User: The target is a BrnT family toxin from Planctomycetota: MIQQGRPVASFSELIGVPFYFYQWDNENEQHVAEHGITSEEFEEVVSDPVETQQSQSSGRPMAFGYTASGKYLACVYEFLDDVTVYPITAYEVED

The starting antibody Fv, with heavy (H:) and light (L:) chains each numbered sequentially, is: VH: EVQLVQSGAEVKKPGSSVKVSCKASGYISTYFILHWVRQAPGQSLEWIGYIKVYNGDTDYNQKFKNRATLTVDNPTNTAYMELSSLRSEDTAFYYCVNMLIPFHYWGQGTLVTVSS VL: DIQLTQSPSTLSASVGDRVTITCRASESISYDGHNRLTWFQQKPGKAPKLLMYAASELASGVPSRFSGSGSGTEFTLTISSLQPDDFATYYCQQPRTPPRSFGQGTKVEVK

Backbone model:
């Protein structure tokens, strides 16, 4: 039997990841929900990303990673300060 | 793994300025905010400020706000800390550091000596 | 601003000793259910090294003889059995918001 697929990181993701505060408001929570993404899923990706880069369209931080349910997301955010993240948008990405 | 490589030691006269560089290389997936701290010989660490490397926005310790200037040059992945109106008490090791919890990556430090 | 006070300032110890260092914050540093206290280790002539974060979590590559505890305003760093590599200065630190601040340091030196 072959074990393939996503990394076995669900238990260890919470230990080695950045601790951010997230500033959610009605606008950004609704915006990610329009893409079928919850605030919890967004935070799962940004706190333990597979990779990050700058968004080409806006220059903002962008994180790629898996939710606990196995969705692969791209999450765009901004830093309000060195420990506080403001979520901008997110969408599911084919890996 | 990010590597932060700083410019070499400097000897400066009181009243002048110093500009320390910090070049980032390697895998930089969490490199969005760069802090600057200093440590006078035998003393504790002192936070100068940070810069958001992706857009250049800064935040300063009030003690340094009128004398320190943090900048970035994105094409070269190099950040700069400039300190003006130097005094003898500015003699210290100056560090750039990525302080994102749970990991920190420190530059090797730059000794700035201010003496007449 | 949040002030961090460490005790003792200097500690003389021998290899094998249990070492305890304390850090007291002038006001609570708990945010959103988390204690945002960080410990650094620094050896002479070297940059500080992250030792612990979130008061009790070991940084990558840090030996299990190091442990941390505490909440609110009172925190401790413990070395269960001091090794030769552990003679160093230890600092506590809290996040910039309020502005980042560091304890004055605790030097652990050979008895």
């Amino acid at each position: 039997m072959i074990q393939q697929g996503r990394p076995v990181a669900s238990f260890s993701e919470l230990i080695g990841v950045p601790f951010y505060f997230y500033q959610w408001d009605n606008e950004n929570e609704q915006h990610v929900a329009e893409h079928g993404i919850t605030s919890e899923e967004f935070e799962e990706v940004v706190s333990d990303p597979v990779e990050t880069q700058q968004s080409q369209s806006s220059g903002r931080p962008m994180a790629f990673g898996y939710t606990a349910s196995g969705k692969y997301l791209a999450c765009v955010y901004e830093f309000l300060d060195d420990v506080t993240v403001y979520p901008i948008t997110a969408y599911e990405v084919e890996d | 793994e990010v590597q932060l490589v700083q410019s070499g030691a400097e000897v400066k006269k009181p009243g002048s300025s110093v500009k320390v560089s910090c070049k980032a290389s390697g895998y930089i997936s969490t490199y969005f905010i760069l802090h600057w701290v200093r440590q006078a010989p035998g003393q504790s660490l002192e936070w100068i400020g940070y810069i958001k490397v992706y857009n250049g926005d800064t935040d300063y310790n009030q003690k340094f706000k009128n004398r320190a200037t943090l900048t970035v040059d994105n094409p070269t992945n190099t950040a700069y800390m400039e300190l003006s109106s130097l005094r003898s008490e500015d003699t210290a090791f100056y560090y750039c550091v990525n302080m994102l919890i749970p990991f920190h990556y420190w530059g090797q430090g730059t000794l700035v000596t201010v003496s007449s | 601003d949040i002030q961090l006070t460490q005790s003792p300032s200097t500690l003389s110890a021998s290899v094998g000793d249990r070492v305890t260092i304390t850090c007291r914050a002038s006001e609570s540093i708990s945010y959103d259910g988390h204690n945002r206290l960080t410990w650094f280790q620094q050896k002479p002539g070297k940059a500080p090294k992250l030792l612990m974060y979130a008061a009790s979590e070991l940084a990558s590559g840090v030996p299990s003889r190091f442990s941390g505890s505490g909440s609110g305003t009172e925190f401790t760093l413990t070395i269960s059995s001091l090794q030769p590599d552990d003679f160093a200065t230890y600092y506590c630190q809290q996040p910039r918001t309020p502005p980042r601040s560091f304890g004055q340091g605790t030097k652990v030196e050979v008895k």

Advisor: Every structure and every change in binding described here is predicted, not measured.

User: Does H:H35Y tend to improve or spoil binding?

Advisor: It is predicted to spoil it. In CDR-H1, tyrosine touches and hydrogen-bonds to target D82, as histidine does. However, H:I33 loses D82, and CDR-H3 loses contacts with target F19 and G16, while H:T30 gains F11. The larger ring may unsettle its neighbours. The starting design remains the template, the design that receives the next substitution.

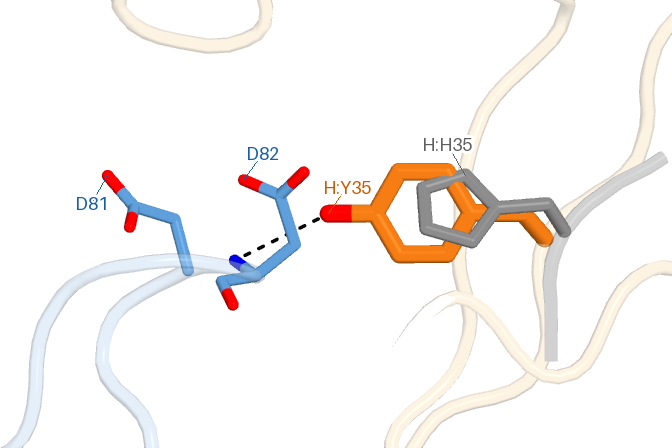
H:H35Y beside target D81 and D82, with the old side chain gray, the new one orange and target residues blue. Dashes in these pictures mark polar contacts in a single prediction; the text counts only contacts that most of the models share.

User: Would H:Y50R bind better or worse than the template?

Advisor: Worse, by prediction. This CDR-H2 tyrosine lies against target D81 and D82. Arginine might seem suited to two aspartates, but it makes no lasting contact, and H:I33 also loses D82. The ring's shape probably matters more here than opposite charge.

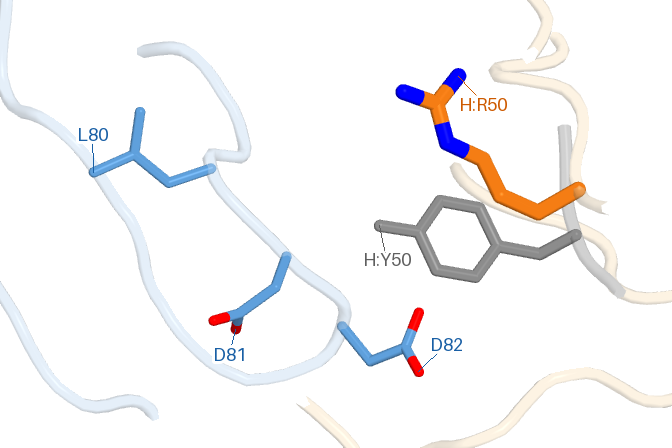
H:Y50R with target L80, D81 and D82.

User: Is L:Y53T an improvement?

Advisor: No, it is a predicted step backward. This framework tyrosine rests against target F19, and threonine appears too short to replace that aromatic contact. Elsewhere, H:L100 gains F79, while H:S29 loses its backbone hydrogen bond to target T52.

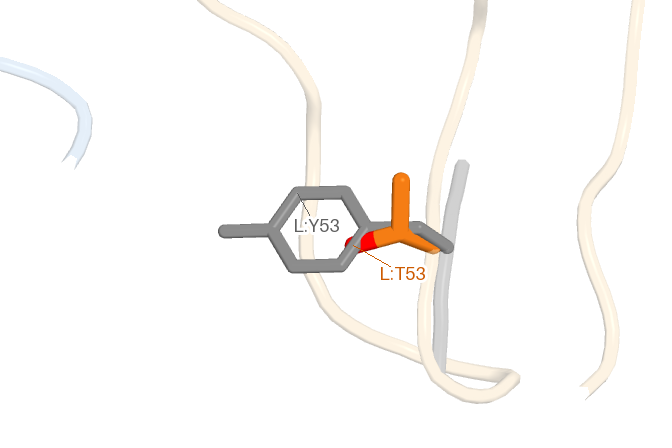
L:Y53T, with the old binder overlaid on the new pose and no target residue near enough to draw.

User: What is your verdict on H:F32Y: a help, a hindrance or neither?

Advisor: A hindrance, in the model. The CDR-H1 phenylalanine sits against target T52, P61 and F79. Tyrosine keeps the latter two but loses T52, and H:S29's bond to T52 goes too. The added hydroxyl may fit poorly in this largely nonpolar spot.

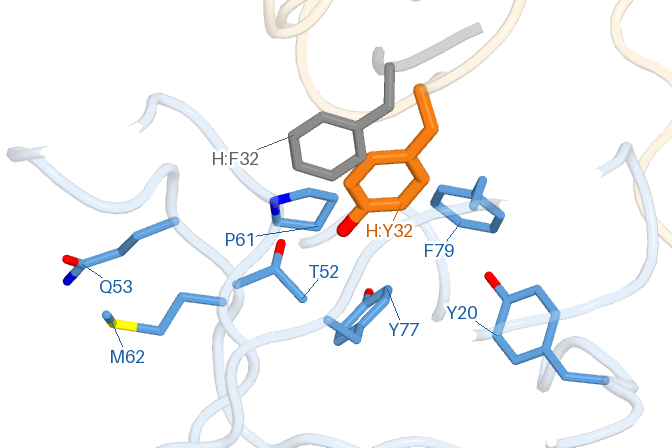
H:F32Y among target Y20, T52, P61, Y77 and F79.

User: Is binding preserved in the L:T97S variant?

Advisor: Yes, predicted binding is essentially preserved. Neither residue at this CDR-L3 position keeps contact with the target, so removing a methyl group plausibly costs little, although H:P102 loses G16. The template keeps threonine.

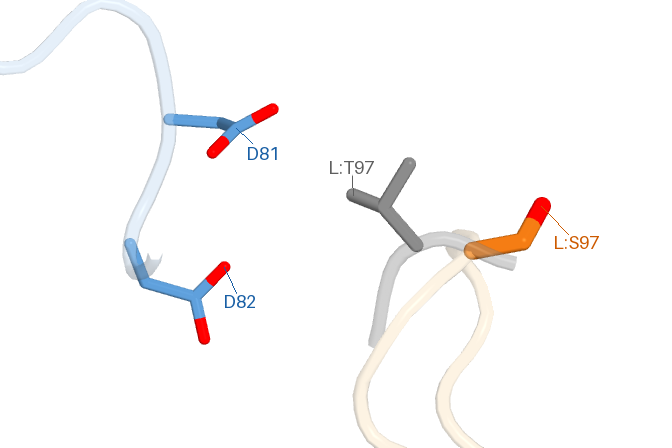
L:T97S with target D81 and D82.

User: Should I expect H:S29F to leave binding intact or change it?

Advisor: Expect a change for the worse. This CDR-H1 serine makes the backbone hydrogen bond to target T52, whereas phenylalanine finds no stable partner. The binder repositions, and H:F32 loses T52, P61 and F79. New contacts from H:Y31 and H:Y54 apparently do not compensate.

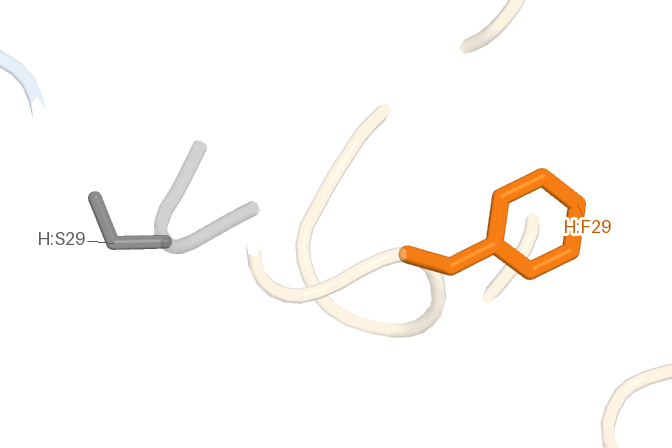
H:S29F, with the old binder overlaid on the new pose and no target residue within drawing range.

User: Does H:L100K tend to improve binding or spoil it?

Advisor: It is predicted to spoil it badly. This CDR-H3 leucine only grazes target Y20. With lysine, the complex cannot be modelled reliably, so there are no new contacts to interpret. A charge may be poorly tolerated here, but the leucine's slight contact does not explain so large a loss.

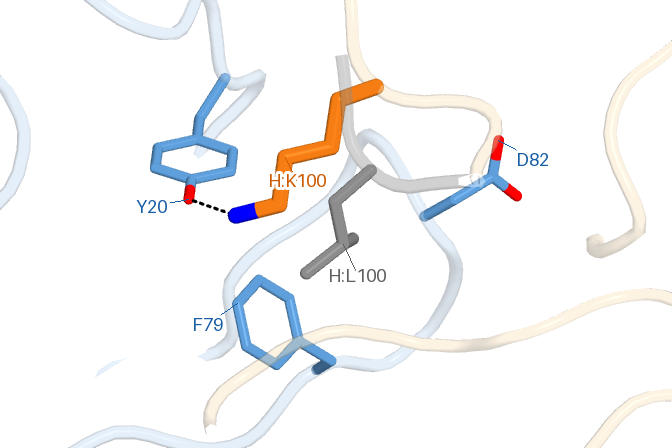
H:L100K with target Y20, F79 and D82.

User: Would L:P95F bind better or worse than the template?

Advisor: Better, according to the prediction. The CDR-L3 proline hardly reaches V83 in a target loop, while phenylalanine settles against it, probably burying more nonpolar surface. H:T30 also gains target F11, and H:Y54 gains a backbone hydrogen bond to target Q54. This variant becomes the template.

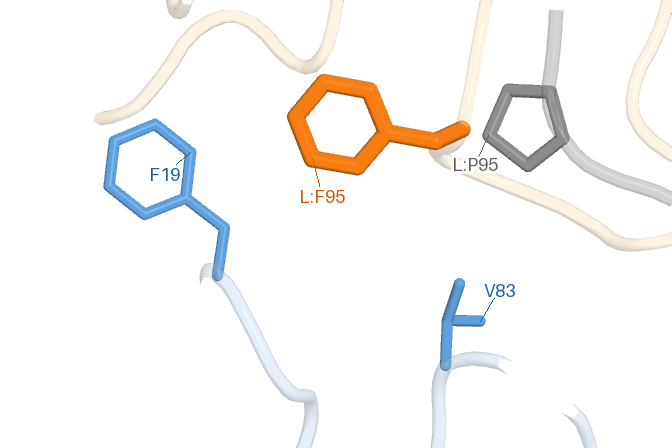
L:P95F with target F19 and V83.

User: Is L:D32N an improvement on that template?

Advisor: No, it is predicted to be on par. Neither aspartate nor asparagine at this CDR-L1 position engages the target consistently, so the charge seems unimportant. The substitution is not kept.

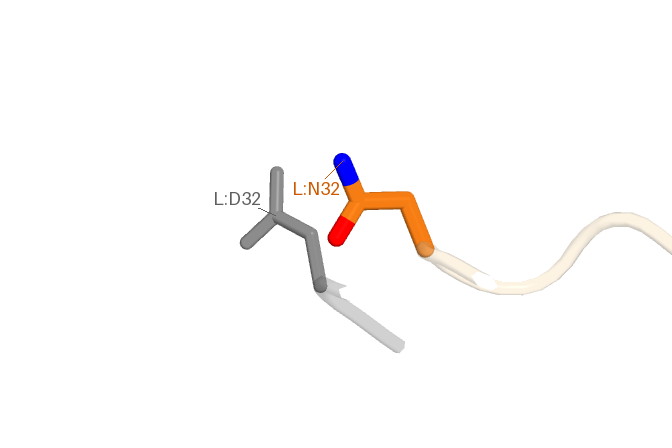
L:D32N, with no target residue close enough to show.

User: With L:P95F in place, is H:S29F a help, a hindrance or neither?

Advisor: A predicted hindrance again. The backbone bond to target T52 disappears, phenylalanine gains nothing in return, and the F11 contact passes from H:T30 to H:Y31. Both results suggest that a bulky side chain here disturbs how CDR-H1 lies.

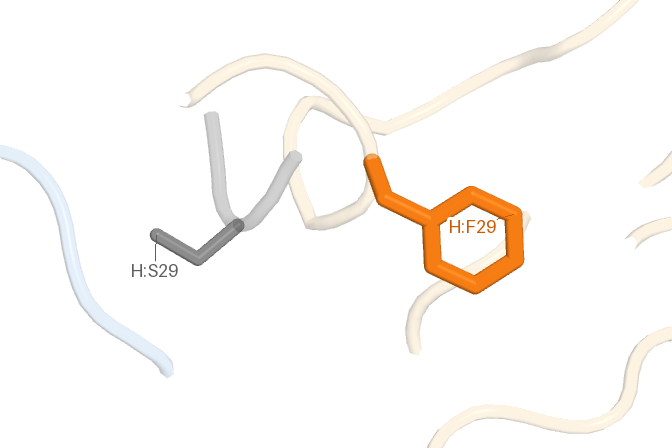
H:S29F, with the old binder superimposed on the new pose and no target residue close enough to draw.

User: Is binding preserved with H:I33Y?

Advisor: No, predicted binding is greatly reduced. The CDR-H1 isoleucine touches target F79 and D82. Tyrosine keeps both and adds D81, but the binder moves, costing H:S29 its bond to T52, H:T30 its F11 contact and H:F32 its P61 contact. The ring is probably too large for this space.

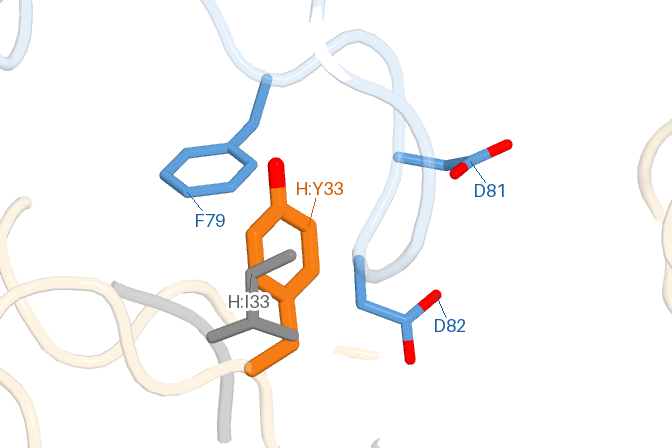
H:I33Y with target F79, D81 and D82.

User: Should I expect H:Y54I to leave binding intact?

Advisor: No, expect a large change for the worse. This CDR-H2 tyrosine lies against the target's strand residues Q54, P61, E78 and F79, hydrogen-bonding to E78 and, through backbone, to Q54. Isoleucine, with neither ring nor hydroxyl, merely brushes Q54. The binder reorients, and although H:Y31 picks up P61 and F79, H:S29 and H:F32 lose T52.

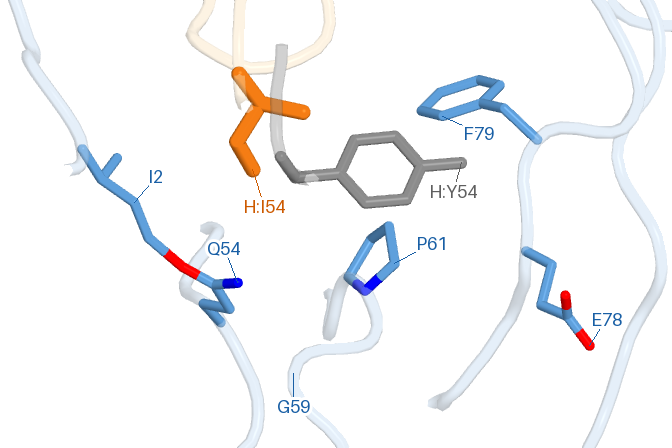
H:Y54I among target Q54, G59, P61, E78 and F79.

User: Does L:R36E tend to improve or spoil binding?

Advisor: The prediction is that it spoils it. Arginine and glutamate at this CDR-L1 position both touch target F21, but the binder shifts and H:T30 loses F11. The contacts explain little, though a negative charge may be unwelcome beside an aromatic ring on this acidic target.

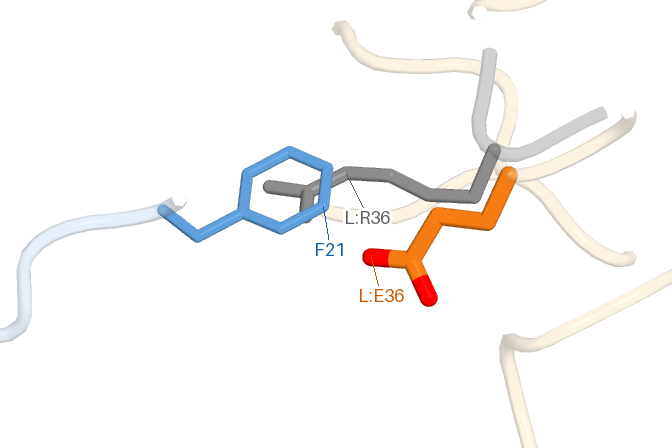
L:R36E beside target F21, with the old binder overlaid on the new pose.

User: Would H:Y54R bind better or worse than the template?

Advisor: Far worse, by prediction. No dependable arrangement of the complex emerges, so nothing shows arginine replacing tyrosine's hold on target Q54, P61, E78 and F79. Together with the isoleucine result, this suggests that the site needs a flat ring with a hydroxyl, which neither nonpolar bulk nor positive charge replaces.

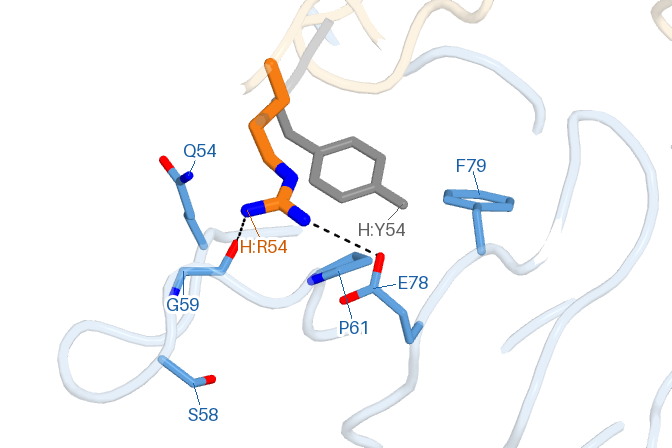
H:Y54R among target Q54, P61, E78 and F79.

User: Is L:A54F an improvement?

Advisor: Yes, a predicted improvement. The CDR-L2 alanine touches only target F19, while phenylalanine reaches F19 and F21. As the binder resettles, H:T30 loses F11, but H:I101 gains F21, H:P102 gains F19 and H:F103 gains V17. The new ring probably completes a hydrophobic cluster with CDR-H3. This substitution is kept.

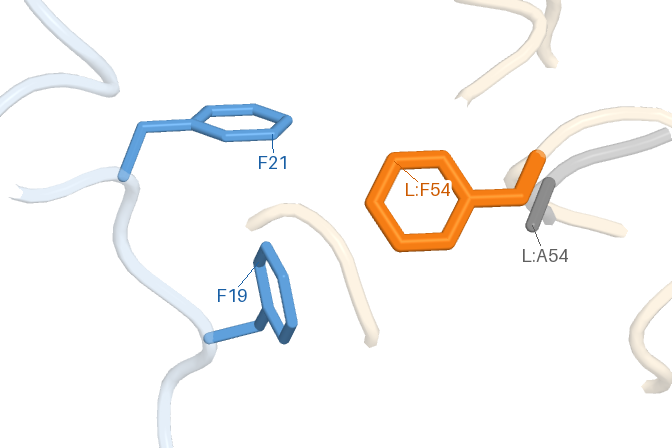
L:A54F with target F19 and F21, the old binder overlaid on the new pose.

User: Which design is best overall?

Advisor: L:A54F+L:P95F, which has a confidently modelled interface and is predicted to bind far better than the start: VH: EVQLVQSGAEVKKPGSSVKVSCKASGYISTYFILHWVRQAPGQSLEWIGYIKVYNGDTDYNQKFKNRATLTVDNPTNTAYMELSSLRSEDTAFYYCVNMLIPFHYWGQGTLVTVSS VL: DIQLTQSPSTLSASVGDRVTITCRASESISYDGHNRLTWFQQKPGKAPKLLMYFASELASGVPSRFSGSGSGTEFTLTISSLQPDDFATYYCQQFRTPPRSFGQGTKVEVK

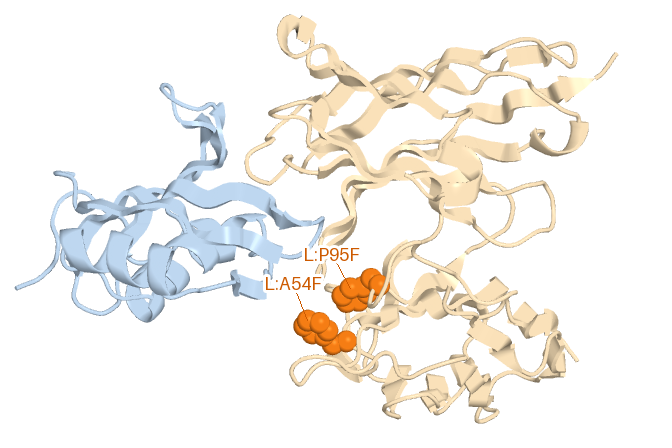
The whole final complex, with the target pale blue, the binder pale orange and the changed side chains as orange spheres.

User: What does this target want from a binder?

Advisor: The predictions favor a close fit to three patches. On the strands around target T52, Q54, P61, E78 and F79, they favor tyrosine at H:54, phenylalanine at H:32 and a small serine at H:29, with H:K52 forming a salt bridge to E78.

Around target D81 and D82, they favor compact H:I33, hydrogen-bonding H:H35 and aromatic H:Y50, with L:R100 supplying the salt bridge to D82.

Along target G16 to F21, they favor nonpolar CDR-H3 residues from H:L100 to H:F103, phenylalanine at L:54 and arginine at L:36. Tyrosine at L:53 and phenylalanine at L:95 are also preferred, although neither keeps a steady target contact in the final model, where H:I101 covers V83.

Avoid extra bulk at H:29, H:32, H:33 and H:35, positive charges replacing H:Y50, H:Y54 or H:L100, and glutamate at L:36. Conservative changes at L:32 and L:97 appear neutral. The predicted gains come from placing aromatic rings where small light-chain residues face nonpolar target surface.